# Designing a minibinder against ZapA

A cysteine flanked by leucines and alanines marks one end of this site on ZapA, a cell division protein from Erythrobacteraceae. The binder is a helical protein of 79 residues. Every structure and binding effect described here is computed, and none comes from an experiment.

Target sequence: MSEVKLLIGGREYMVACAEGEEAHVARLGETVDAKLQQLGSNLTARDAQNLLFAALLLADELHEQRGGASVDREEEVKRLRAALQDAEVDAAAARAEIETARRELDELRAKPGAGSPAPDLFRDPGLAPALERFADLLENCAEKLESKAAAH

Starting binder: SAAASRRRLRNMWEYARRMKKDIENDPDLGPVLEMVDILQEFVSQIMARGSDDPEAIRIIERFFEAIFRYVDAYRRARQ

Structure prediction before any mutation:
């Protein structure tokens, strides 16, 4: 069992391989790195998403070699970038809603009923409904994120 | 029963503690960490009172489950 060092996207990876396969695995790593370079301005800050898009470009090239319909690479990159941006907008919206809910929950915790020495979850009439509303919000946010994942 | 209710709350507390460790280094989930801290404070207050209120336990369990579902969905969407 041998190991080979790959340089992909500026990061080093140690990969186990069969003896005698070192040069082949190194060439595969160079191919993956070349696909990352093709993304250029479409690169994101997330390495895993960039590697996924590089893998999709490679899969598309394999499909073309097997006689598939020609695909305009520029349009394909634009579609993948738009899908990534849409997912990022959805994730940011969910974070903003969760932060707003966090602040409201903290205010409710800090505001026991007037003259009350300690909060009581079921004697403070606003607290239980607020917790139910927060659960609804979290479930709705999760459902939106799950729906986007299921579409792909 | 009071024993079953306390066991459910303890299990939720332990699970929340493990989840906080799983996500503590993800800055996108910082607000969720703070919500879990607040919710654990409510659980502690209920446990200190010796509450045997099944409805209180249901509401808290639902809130924890909603958080866990959101965290899982969020991390899958960002992968």
């Amino acid at each position: 069992m041998s190991e080979v060092k790959l340089l992909i996207g500026g990061r080093e990876y140690m990969v186990a391989c069969a003896e005698g396969e070192e040069a082949h695995v190194a060439r595969l790593g160079e191919t993956v790195d070349a696909k990352l370079q093709q993304l250029g301005s479409n690169l994101t800050a997330r390495d895993a998403q960039n590697l996924l898009f590089a893998a999709l470009l490679l899969a598309d090239e394999l499909h073309e070699q097997r006689g598939g319909a020609s695909v305009d690479r520029e349009e394909e990159v634009k579609r993948l970038r738009a899908a990534l941006q849409d997912a990022e907008v959805d994730a940011a919206a969910a974070r903003a809603e969760i932060e707003t809910a966090r602040r409201e929950l903290d205010e409710l915790r800090a505001k026991p009923g007037a003259g009350s020495p300690a909060p009581d979850l079921f004697r403070d009439p606003g607290l239980a409904p607020a917790l139910e509303r927060f659960a609804d919000l979290l479930e709705n946010c999760a459902e939106k994120l799950e729906s986007k994942a299921a579409a792909h | 029963s009071a024993a079953a209710s306390r066991r459910r709350l303890r299990n939720m507390w332990e699970y929340a503690r493990r989840m906080k460790k799983d996500i503590e280094n993800d800055p996108d989930l910082g607000p969720v960490l703070e919500m879990v801290d607040i919710l654990q404070e409510f659980v502690s207050q209920i446990m200190a009172r010796g509450s045997d209120d099944p409805e209180a336990i249901r509401i808290i369990e639902r809130f924890f489950e909603a958080i866990f579902r959101y965290v899982d969905a969020y991390r899958r969407a960002r992968q």

Binder helices 2 and 3 lie against two target helices and the loop between them. Each round is compared with the working design, the best one so far. Mutations are always in the binder; Arg46 and all residues numbered above 79 belong to the target.

## The two contact helices

Round 1. What does M35D/A66K/R69Y/Q79H do?

Prediction: Binding is much weaker, and no reliable pose emerges. Met35 on helix 2 lies against target Ala101, Arg102 and Leu105. On helix 3, Ala66 meets Ala135 and Leu138, and Arg69 pairs with Glu146; terminal Gln79 only grazes Arg46. Putting charges at the nonpolar contacts is plausibly costly, though no single mutation can be blamed.

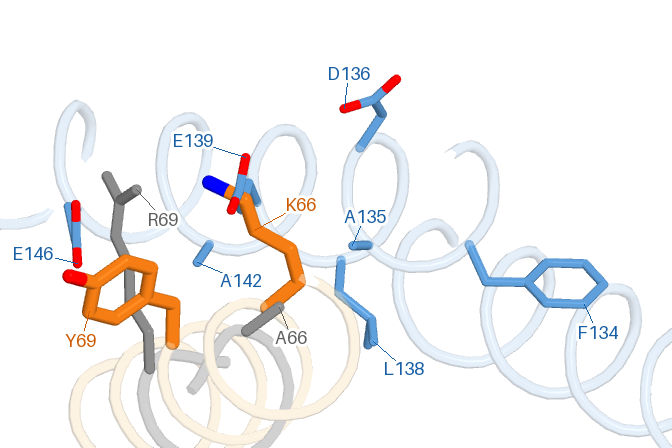
A66K/R69Y overlaid on the earlier pose near Ala135, Leu138 and Glu146, with old side chains gray, new ones orange and target residues blue. Each close-up shows one of several predicted models, with close polar atoms joined by dashes; the text goes by what most predictions agree on, which may be fewer bonds.

Round 2. How does F42L/A56I fare?

Prediction: The variant is expected to be a weaker binder. Position 42 on helix 2 trades target Leu127 for Leu121 and Phe122, while position 56 on helix 3 stays against Phe122. Binder Asp53 and Ile60 lose their contacts in this region, suggesting that the reshaped side chains disturb the local fit.

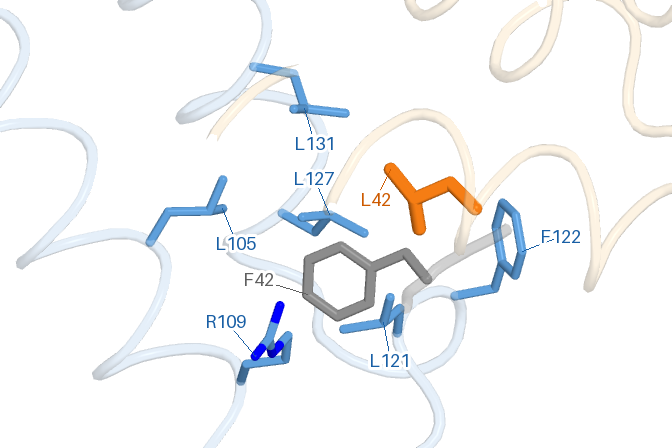
F42L near target Leu121, Phe122 and Leu127.

Round 3. What follows from E34H/E41G on helix 2?

Prediction: Binding is about the same, and the working design stays. His34 still rests on target Arg102 without the salt bridge Glu34 made, and Gly41 gives up the bridge to Arg109. These charge pairs appear dispensable, perhaps because water competes for them.

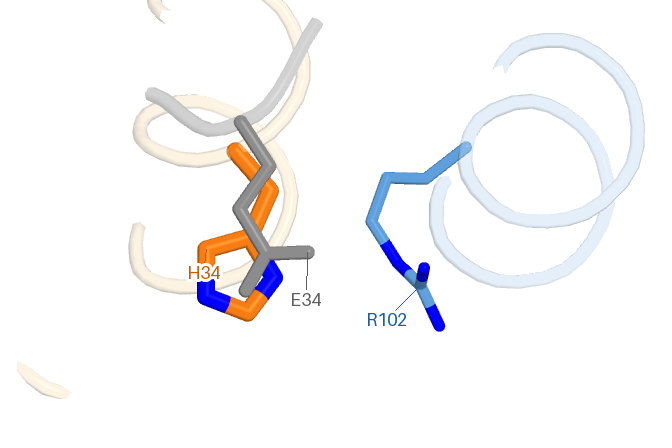
E34H beside target Arg102.

## Toward the end of helix 3

Round 4. What is the effect of A73I?

Prediction: Predicted binding hardly changes, so Ala73 remains. Isoleucine touches the same target residues, Ala142, Leu145 and Glu146, while binder Tyr70 loses Leu145. The larger side chain seems to fit without adding useful packing.

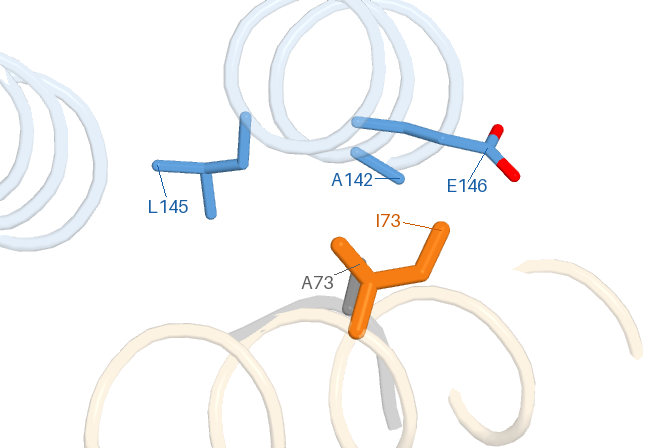
A73I with target Ala142, Leu145 and Glu146.

Round 5. What happens with D53V/Y70V?

Prediction: This is expected to be a much weaker binder, with no dependable pose. In the working design, loop residue Asp53 touches target Phe122, and Tyr70 spans Ile98, Leu138, Cys141, Ala142 and Leu145. Valine probably cannot fill that broad nonpolar patch, although the loop mutation may contribute.

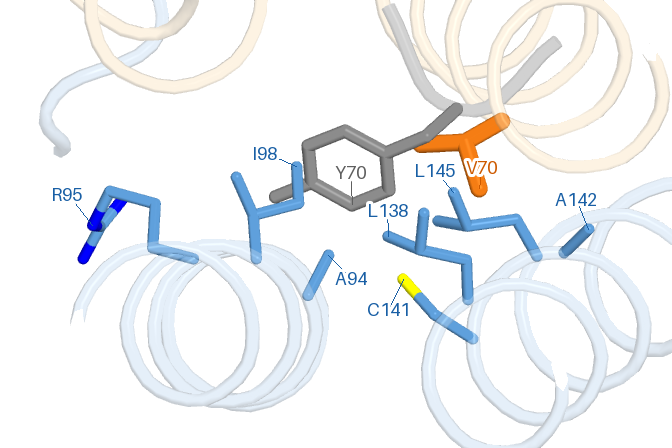
Y70V among target Ile98, Leu138, Cys141 and Leu145.

Round 6. How does I67V/Q79E compare?

Prediction: Binding is weaker. Position 67 only brushes target Leu138 before and after, and Glu79 drops the faint contact with Arg46. Binder Tyr70 loses Ala142, and Asp28 no longer lies against Arg95, but these small shifts do not clearly explain the result.

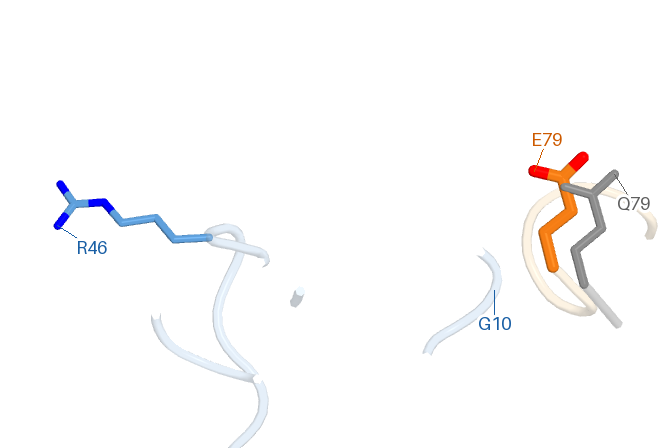
Q79E with target Gly10 and Arg46.

Round 7. What comes of R69K/Y70F?

Prediction: Weaker binding is expected. Lys69 pairs with target Glu143 instead of Glu146. Phe70 keeps most of the nonpolar patch, gaining Ala94 and losing Ala142. Either the altered salt bridge or the missing hydroxyl could matter, even though charge and ring are preserved.

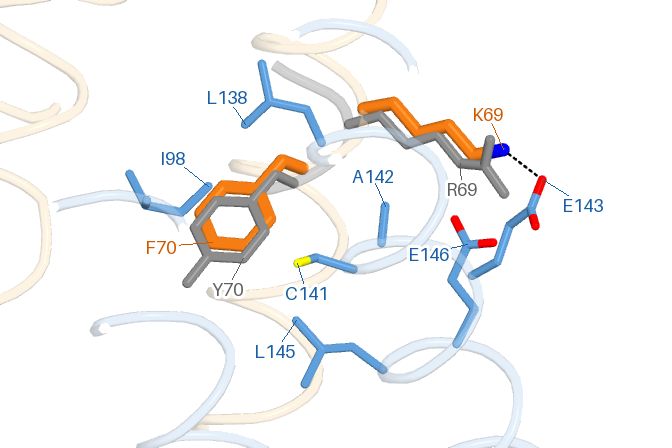
R69K/Y70F near target Ile98, Leu138, Glu143 and Glu146.

Round 8. Where does I59T/Y70K/A73S/R78L lead?

Prediction: Predicted binding is far weaker, and the binder's placement is uncertain. The first three mutations put polar groups where helix 3 meets nonpolar target residues, including Leu131, Leu138 and Leu145. R78L replaces a residue resting on Arg46. Burying lysine at position 70 is a plausible cause, but is not tested alone.

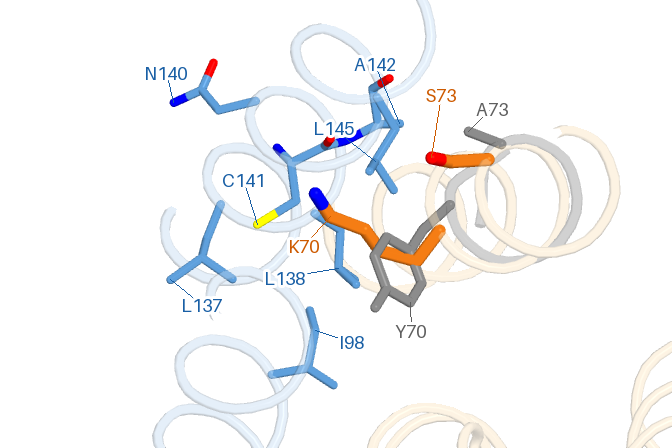
Y70K/A73S overlaid on the earlier pose near target Leu138, Cys141 and Leu145.

## Along helix 3 and across to helix 2

Round 9. What does I59A do alone?

Prediction: Binding is essentially unchanged, and Ile59 stays. Alanine keeps target Ala128 and Leu131 and also meets Glu132. With other contacts both gained and lost, this helix 3 position seems not to need bulk.

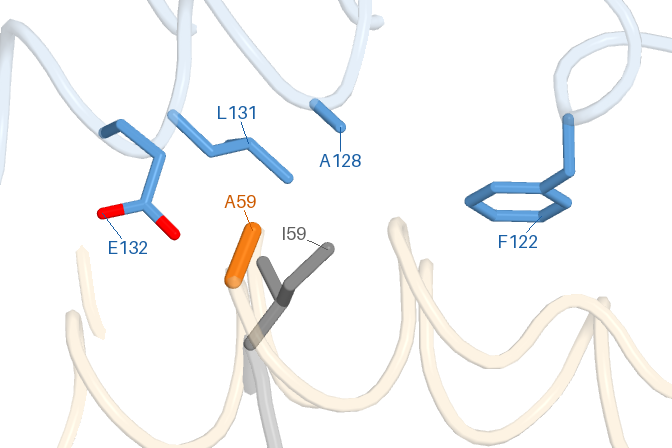
I59A with target Ala128, Leu131 and Glu132.

Round 10. What about F63I/R69Y?

Prediction: The pair is expected to make a weaker binder. In mid-helix 3, Ile63 retains target Leu131 and Phe134 but not the phenylalanine's reach to Leu105 and Leu138. Tyr69 lies along Glu139, Glu143 and Glu146, with a hydrogen bond replacing the salt bridge to Glu146. Lost packing, lost charge or both may be responsible.

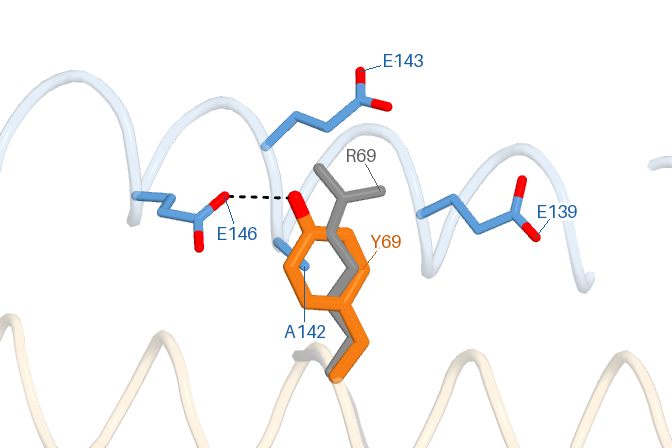
R69Y beside target Glu139, Glu143 and Glu146.

Round 11. How does E41L/R78P turn out?

Prediction: Predicted binding is weaker. Leu41 exchanges the salt bridge with target Arg109 for contact with Pro119. Pro78 loses Arg46, including a backbone hydrogen bond, and binder Tyr74 leaves Arg95 and Leu145. Since round 3 tolerates losing the Arg109 bridge, proline distorting the end of helix 3 is a reasonable suspect.

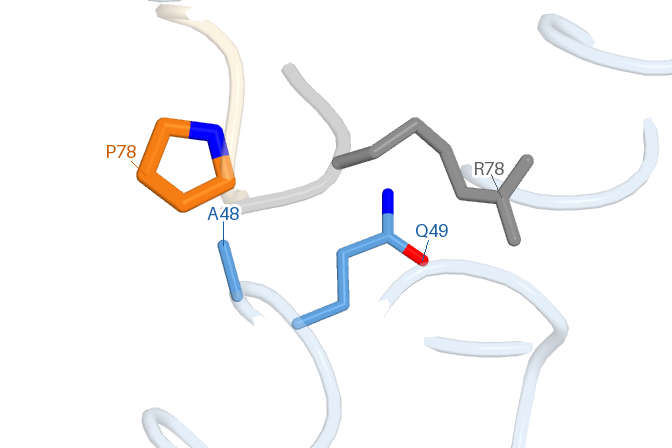
R78P near target Ala48 and Gln49, with the old binder overlaid on the new pose.

## The charged edges

Round 12. What results from E34Q/R62N?

Prediction: Binding is stronger, and this becomes the working design. Gln34 replaces the salt bridge to target Arg102 with a hydrogen bond. On helix 3, Asn62 gives up the bridges to Glu132, Asp136 and Glu139 and just grazes Ala135, while binder Ala66 gains Glu139. The contacts do not readily explain the improvement, and neither mutation is isolated.

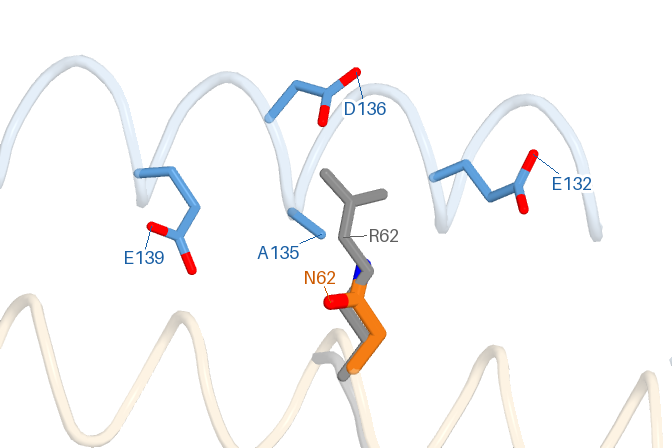
R62N with target Glu132, Ala135, Asp136 and Glu139.

Round 13. What does P31K/E41I/R69Q/Y70H bring?

Prediction: A much weaker binder is expected, and no pose is trustworthy. On helix 2, Lys31 brings positive charge near target Arg102, and Ile41 cannot pair with Arg109. On helix 3, Gln69 removes the charge facing Glu139 and Glu146, and His70 offers the nonpolar patch a smaller, more polar ring. Several of these could contribute.

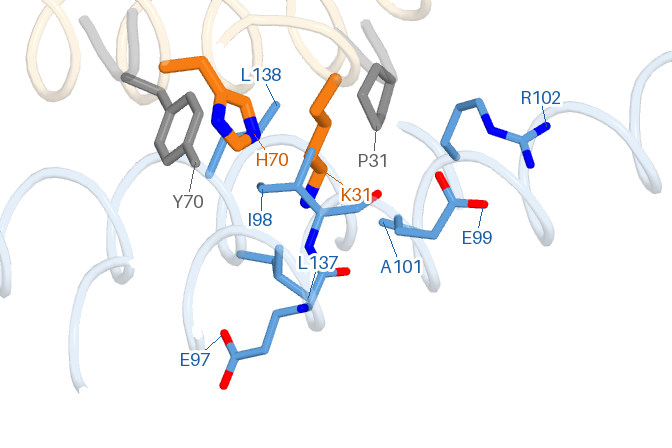
P31K/Y70H overlaid on the earlier pose near target Ile98, Glu99, Arg102 and Leu138.

Round 14. How does P31S fare?

Prediction: Predicted binding is stronger, so Ser31 is carried forward. Like proline, it touches target Glu99 and Arg102 from early in helix 2, but it adds Ile98 and a hydrogen bond to Glu99. Binder Arg69 also gains a salt bridge with Glu143. A small hydrogen-bond donor appears to suit this spot beside an acid.

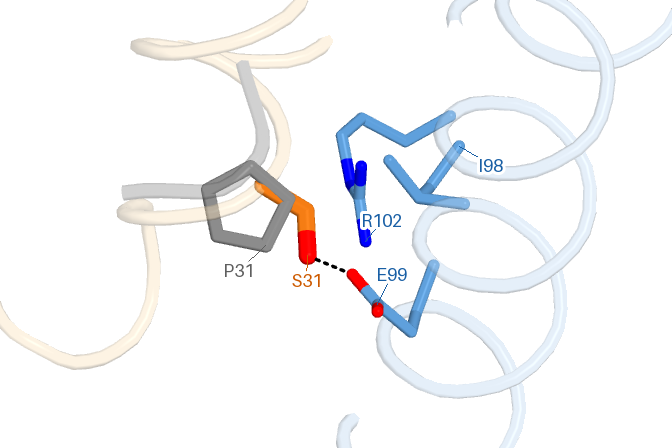
P31S with target Ile98, Glu99 and Arg102.

Round 15. What is the effect of R69L?

Prediction: Binding is much weaker, with no credible pose. In the working design, Arg69 rests on target Ala142 and pairs with Glu139, Glu143 and Glu146. Leucine cannot complement those acids. This lone mutation points to a need for positive charge here, and round 7 leaves open whether lysine can supply it.

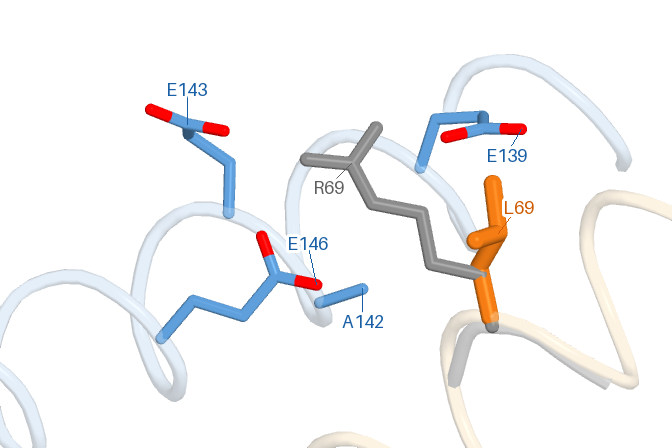
R69L overlaid on the earlier pose near target Glu139, Glu143 and Glu146.

## The target loop and the central face

Round 16. What happens with S51I/I59A/N62R/F63L?

Prediction: The variant is expected to be a stronger binder, and all four mutations are kept. In the loop before helix 3, Ile51 reaches target Phe122, where serine had no lasting contact. Binder Phe42, Gln45 and Ile46 also meet that ring. Ala59 adds Ala128, and Arg62 restores the bridges to Glu132, Asp136 and Glu139. Leu63 keeps Phe134 and gains Ala135, but loses Leu105, Leu131 and Leu138. Smaller side chains may let the binder settle around Phe122, though I59A alone makes little difference in round 9.

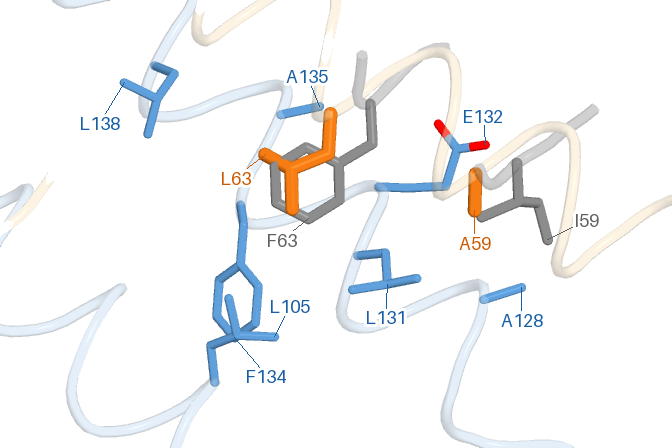
I59A/F63L near target Ala128, Leu131, Phe134 and Ala135.

Round 17. How does M35A/V36I on helix 2 compare?

Prediction: Predicted binding is about level, and the working design stands. Ala35 touches target Phe134 instead of Ala101, Arg102 and Leu105; position 36 makes no regular target contact either way. New packing by binder Leu63 on Leu131 and Ala66 on Leu138 may offset the missing methionine.

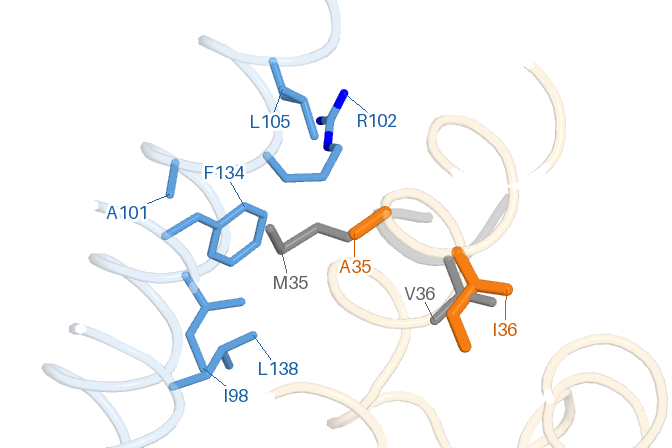
M35A/V36I near target Ala101, Arg102, Leu105 and Phe134.

## What the target wants

The best design comes from round 16 and carries P31S/E34Q/S51I/I59A/F63L. Its interface is modelled with confidence, and its predicted binding is much stronger than at the start.

Final binder: SAAASRRRLRNMWEYARRMKKDIENDPDLGSVLQMVDILQEFVSQIMARGIDDPEAIRAIERLFEAIFRYVDAYRRARQ

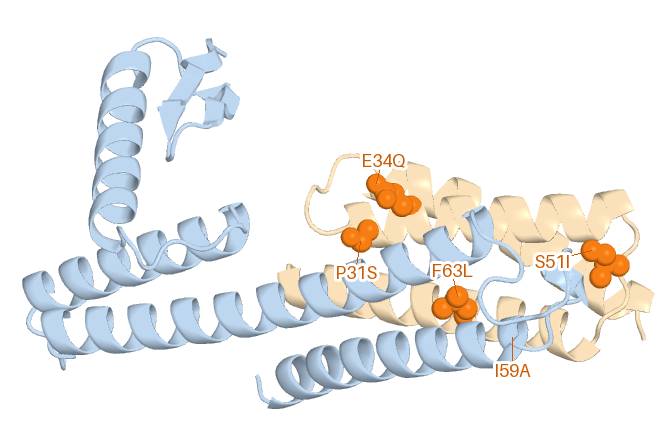
The final complex, with the target pale blue, the binder pale orange and side chains that differ from the start as orange spheres.

The predictions favor arginine at binder position 69, facing the target's Glu143 and Glu146, and serine at 31, hydrogen bonding to Glu99. They also favor tyrosine at 70, on the patch around Leu138 and Cys141, although its replacements always come with other mutations. Nonpolar Phe42, Ile46 and Ile51 gather around target Phe122, alongside Ala59 and Leu63 on the neighbouring helix face.

Size appears flexible at binder positions 35, 59 and 73, and the salt bridges from 34, 41 and 62 seem individually less important. The predictions argue most directly against leucine at 69. With less certainty, they discourage charges at the nonpolar contacts of 35 and 66, small or polar replacements for Tyr70, and proline at 78.